Designing a minibinder against SarT

The target is the HTH-type transcriptional regulator SarT from Staphylococcus aureus.

Target sequence: MNDLKSKSNIKLMKRVLTTYELRKYLKKYFCLTLDNYLVLAYLDVFKNDEGKYFMRDIISYIGIDQSRIVKSVKELSKKGYLNKCRDPHDSRNVIIVVSVKQHNYIKNLLSEININET

Starting binder sequence: GLEERAEALEAEKAAIKRRFKALLDKYEDASNEDFNEELAEKFHKQAGKIKEELDKVLEELEEVAEAAQ

Predicted structure:
């Protein structure tokens, strides 16, 4: 019984440690946070032809504090990865706009980040 | 055959991944985790070359997998 629980704890601990290694790697070579990475990954995974995404959908999918996603989107916008605007039909909605050039940059960036995972 | 080619490509893929890990080790400084633009630029040039090689191998593996169907 203890051996099974110890093996489960070791497995979970290694997964958590892998996340901390990713955080250090992102910071050192890409100047990105884990929150930044999650937003960029969302934009790549849920890529659409319009290049437009509702902030609320990003927040809902990622499932971390709204303030962290908002801060991360602001940081990414300042770095040129994406743009923000208000929904013309409902000004409470923030829309994330990603150009074709920005999407290609994000795709290539994520591919470099994930070299060991492919 | 296709199986032999796939095995060779998987070995090449593994070798490329080992080169990437060696690249990470080359620039590792345990006492400094802060972003350095000059260091990052040097890293990305080398990582980019490794990524191009990896993409080529992955494309060839996809071709082999399609041929096996």

Nothing here is measured in the laboratory; structures and binding effects alike are computational predictions.

Which way does predicted binding move with the binder replacement Y27→L? Downward, so the starting binder remains the working design. Y27, in the binder's first helix, rests against target Y29 and hydrogen-bonds through its backbone to target K28. The leucine mutant cannot be placed reliably on SarT. Since leucine keeps the same backbone, the missing aromatic ring is the likelier cause.

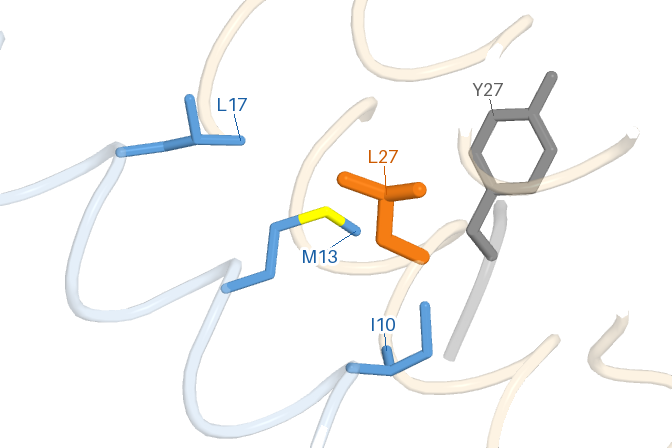
Y27→L near target I10, M13 and L17, with the old binder laid onto the new pose, the old side chain gray, the new one orange and target residues blue. Throughout, dashed lines are the polar contacts of just the one model drawn; the text counts only contacts that most of the models share.

For binding to SarT, is the mutant with S31→F, N32→S and K51→R an upgrade or a downgrade? A large predicted upgrade, and it becomes the working design. In the binder's loop, S31 has no lasting contact, whereas F31 lies against target Y29 and F30, plausibly because an aromatic ring suits that aromatic patch. Next door, N32 grazes target K28, and S32 has no steady partner. In the second helix, R51 keeps lysine's packing against target S111 and I115 and adds a hydrogen bond to the S111 backbone.

The binder also shifts. Its L24 now meets target Y29 and F30, and its D25 hydrogen-bonds to target Y29. It gives up the hydrogen bonds from K13 to target T118 and from Y27 to target K28, along with the packing of K17 against target N116. No single replacement can take the credit.

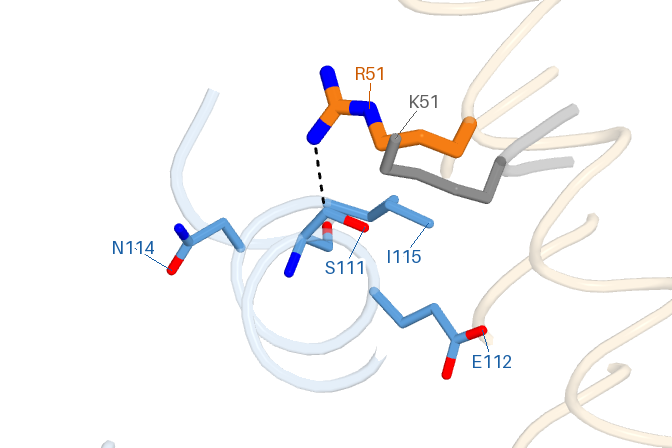
K51→R with target S111, E112, N114 and I115.

How would you describe the impact of E28→M with L58→S on binding? Strongly negative, by prediction, so neither is kept. E28 in the first helix leans on target K28 and Y29, while L58 in the second just brushes target T118. The mutant has no dependable pose. Losing a negative charge near a lysine could matter, as could trading leucine for a small polar residue less suited to a helix.

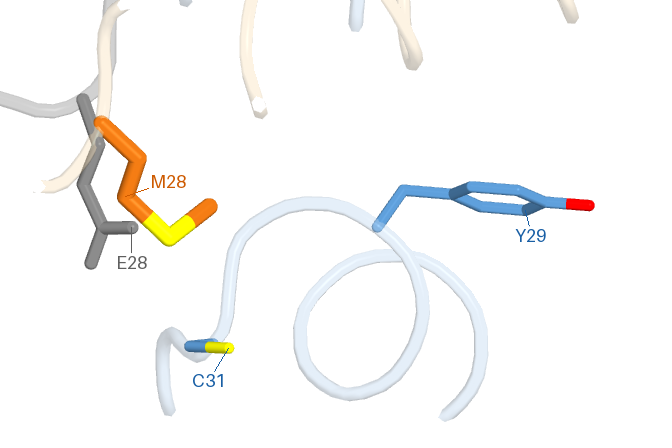
E28→M with target Y29 and C31, the old binder overlaid on the new pose.

So if we introduce D34→P, does binding go down? Yes, predicted binding drops sharply, and D34 stays. This loop residue has no steady contact in the working design, and the mutant's placement is uncertain, so contacts do not explain the result. Proline may restrict the backbone in a way this position cannot accommodate.

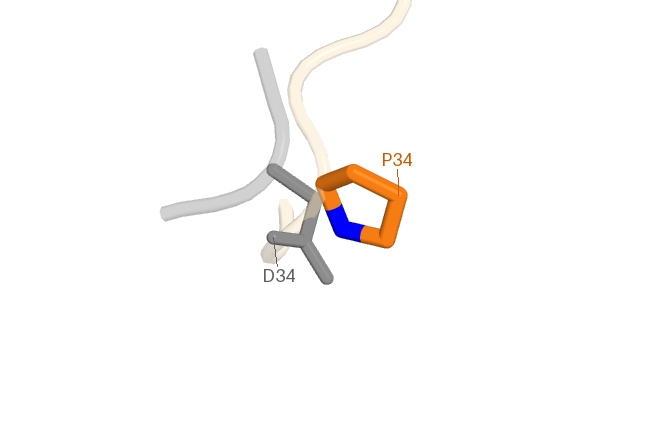
D34→P, the old binder overlaid on the new pose, with no target residue close enough to draw.

What happens to predicted affinity with E33→P and N36→D? It rises slightly, and both loop replacements enter the working design. Neither original residue holds on to the target. P33 now grazes target C31, while D36 still has no regular partner. Binder F31 gains contact with target L109 and loses it with Y29. A subtle reshaping of the loop may be responsible, though either replacement could cause it.

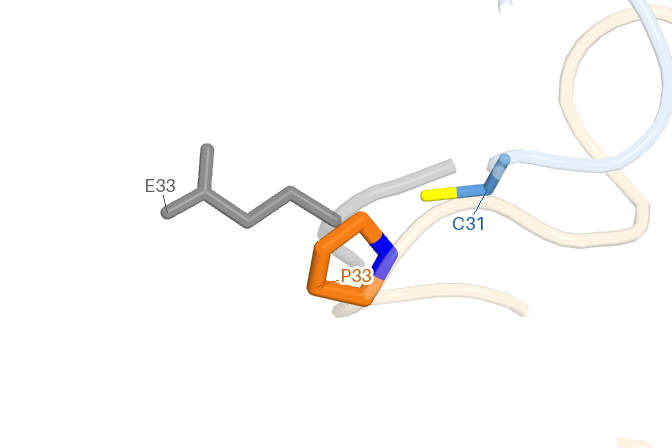
E33→P with target C31.

In which direction do F20→N and R51→M take binding? Steeply downward in the prediction, and the working design stands. F20 in the first helix sits against target I115 and N116, and binder R51 also covers I115 while hydrogen-bonding to the backbone of target S111. No trustworthy arrangement emerges for the mutant. Asparagine lacks the broad nonpolar ring and methionine's side chain cannot donate that hydrogen bond, so either loss could hurt.

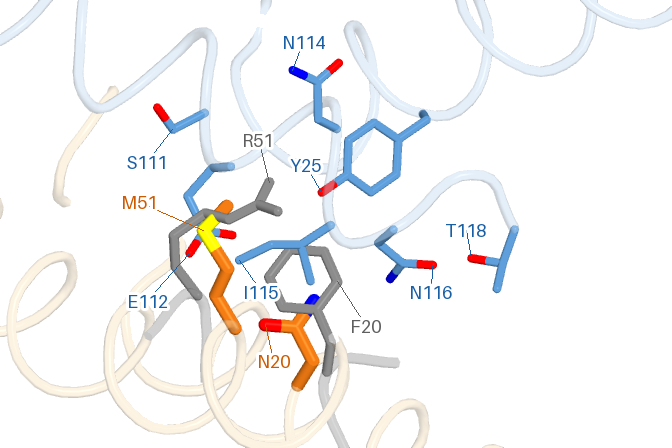
R51→M and F20→N with target Y25, S111, E112, N114, I115, N116 and T118.

Is the combination of F20→L, H44→R and L58→A an upgrade or a downgrade? A large predicted downgrade, and it is set aside. Beforehand, F20 touches target I115 and N116, and L58 rests on target T118. H44, in the second helix, both packs against and hydrogen-bonds to target Y105 and E112. Afterward, the binder's position is unresolved. Two nonpolar side chains shrink and a compact ring becomes a long charged chain, but we cannot apportion the blame.

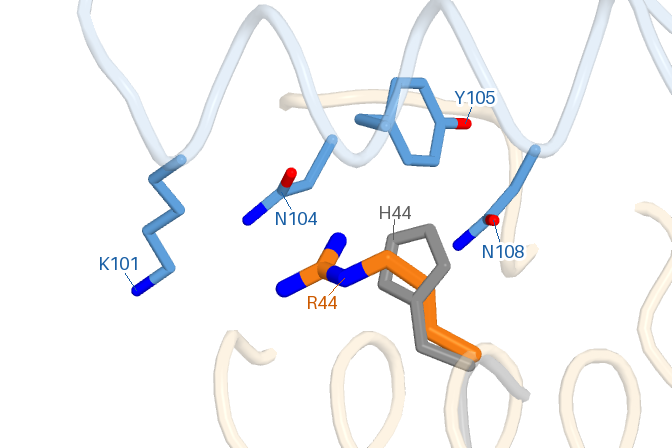
H44→R with target K101, N104, Y105 and N108, the old binder overlaid on the new pose.

What impact does H44→S have on its own? A strongly negative one on predicted binding, so H44 is retained. The mutant finds no convincing fit, and here a single replacement is responsible. Serine can form hydrogen bonds, but it is probably too short to reach both target Y105 and E112, and it offers little surface for packing.

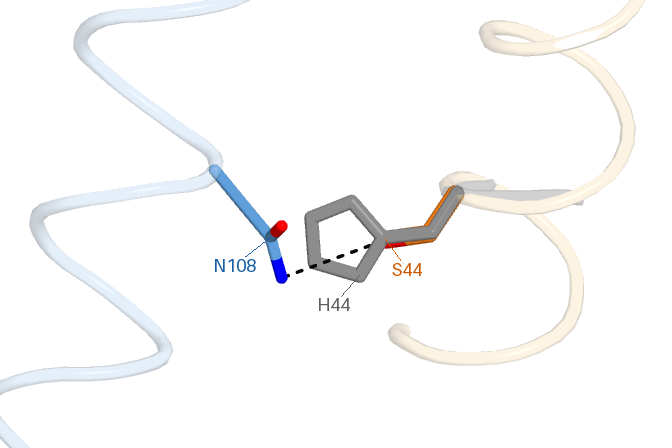
H44→S with target N108, the old binder overlaid on the new pose.

If we make F20→M and F43→K, does binding fall? Yes, it is predicted to fall a long way, and both are discarded. F20 lies on target I115 and N116, and F43 in the second helix meets target F30. The mutant's contacts cannot be read with confidence. Flexible methionine may be a poor substitute for a ring, and charged lysine seems ill suited to a phenylalanine partner.

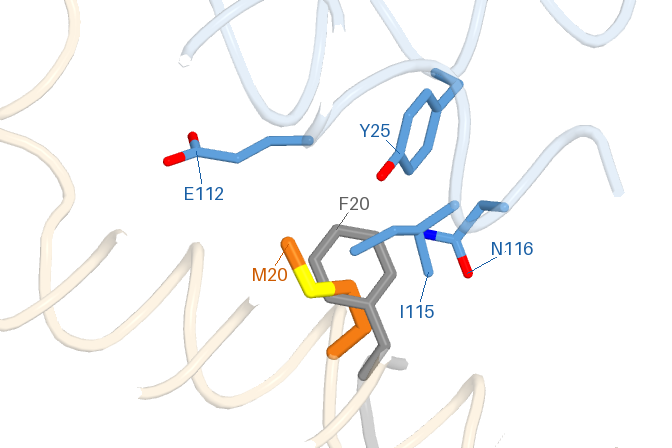
F20→M with target Y25, E112, I115 and N116.

How does predicted affinity respond to D25→E? It holds about steady, and the working design keeps D25. At this first-helix position, both acids hydrogen-bond to target Y29, and the longer glutamate also presses against it. Binder K21, S32 and I50 gain contacts with target Y29, C31 and I115, respectively, while binder F31 loses target L109. Extra contacts need not make a better design.

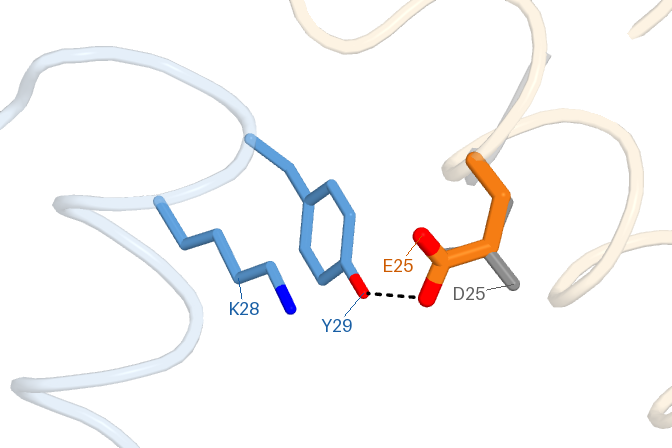
D25→E with target K28 and Y29.

Which way does binding move with I16→L? Slightly upward, as computed, and L16 joins the working design. Neither side chain at this first-helix position makes lasting contact with SarT, although binder L54 gains a contact with target T118. The effect is presumably indirect, perhaps through leucine's greater preference for helices or altered packing within the binder.

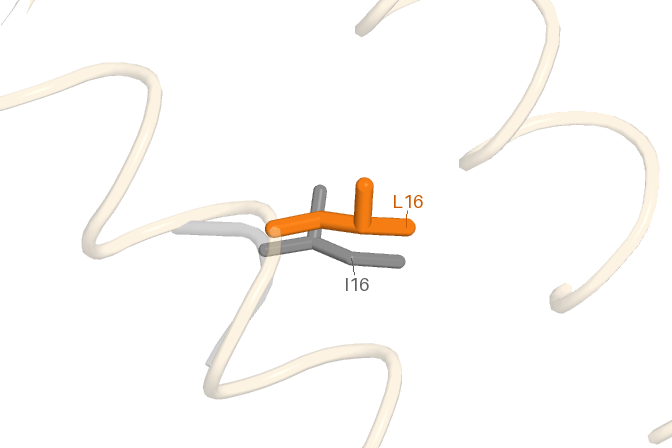
I16→L, with no target residue close enough to draw.

Would you call K17→N with I50→L an upgrade or a downgrade? A large downgrade in predicted binding, so neither carries forward. K17 in the first helix lies along target T118 and hydrogen-bonds to its backbone, while I50 in the second only skims target I115. The mutant lacks a well-defined placement. Asparagine may fall short of lysine's reach, but a cost from I50→L cannot be excluded.

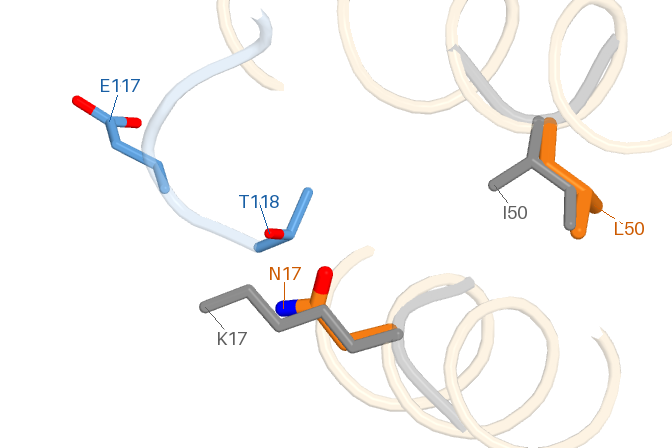
K17→N and I50→L with target E117 and T118, the old binder overlaid on the new pose.

How would you judge the joint impact of E28→Q, F43→E and A47→R? Strongly negative for modelled binding, leaving the working design unchanged. E28 contacts target K28, F43 contacts target F30, and A47 in the second helix fits against target E112. The mutant yields no reliable complex. Glutamate is an unlikely partner for an aromatic ring, and arginine may be too bulky for alanine's place despite the opposite charge on E112. None of these effects is isolated.

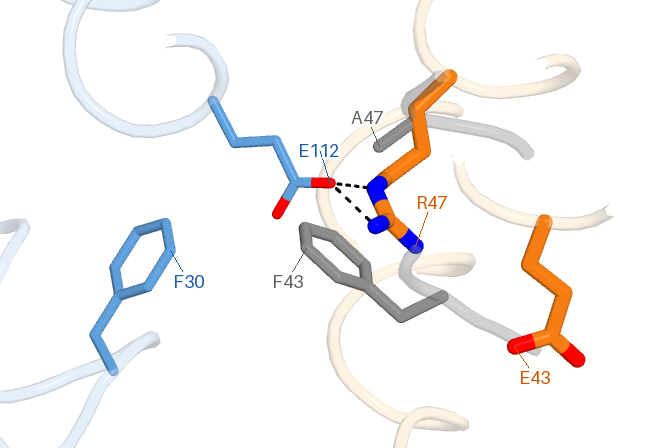
A47→R and F43→E with target F30 and E112.

And if we introduce F35→M, does binding go down? Yes, predicted binding drops heavily, and F35 stays. In the working design this loop residue only brushes target Y105, and the mutant cannot be positioned with any certainty. So faint a contact hardly explains the loss; the ring may instead support the loop's shape.

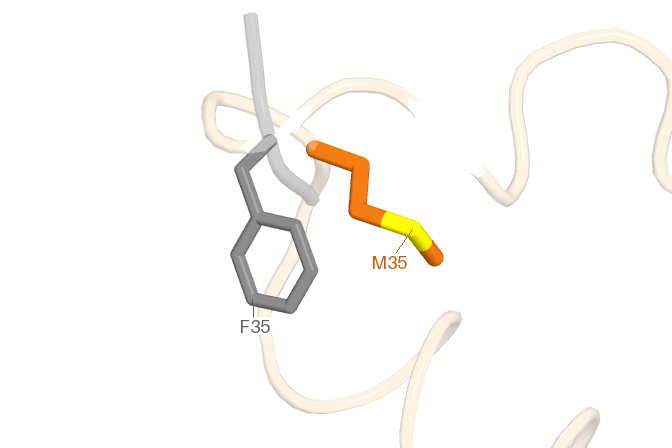
F35→M, the old binder overlaid on the new pose, with no target residue close enough to draw.

The best design overall carries I16→L, S31→F, N32→S, E33→P, N36→D and K51→R. It is predicted to bind far better than the starting binder, with moderate confidence in its modelled interface.

Final binder sequence: GLEERAEALEAEKAALKRRFKALLDKYEDAFSPDFDEELAEKFHKQAGKIREELDKVLEELEEVAEAAQ

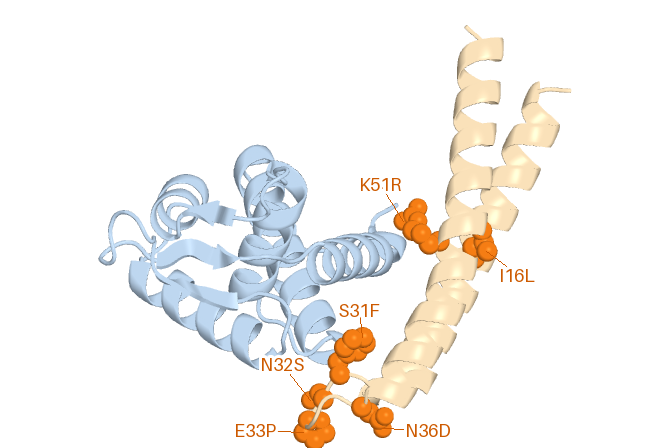
The whole final complex, with SarT pale blue, the binder pale orange and side chains that differ from the start as orange spheres.

What, then, does SarT want from a binder? The predictions favor nonpolar and aromatic cover for the patch formed by target Y25, Y29 and F30, supplied by binder L24, F31 and F43. Beside it, either acid at binder position 25 hydrogen-bonds to target Y29, and binder E28 meets target K28. Around target I115, N116 and T118, they favor the large nonpolar binder residues F20, L54 and L58, with long basic K17 and R51 reaching the target backbone at T118 and S111. They also favor histidine at binder position 44 to link target Y105 and E112, with small A47 alongside.

The predictions argue against serine at binder position 44, proline at 34, methionine at 35 and, in the starting pose, leucine at 27. Replacing F20 or putting a charge in place of F43 also looks risky, though those changes appear only in combinations. Even positions with little target contact deserve care, especially in the loop.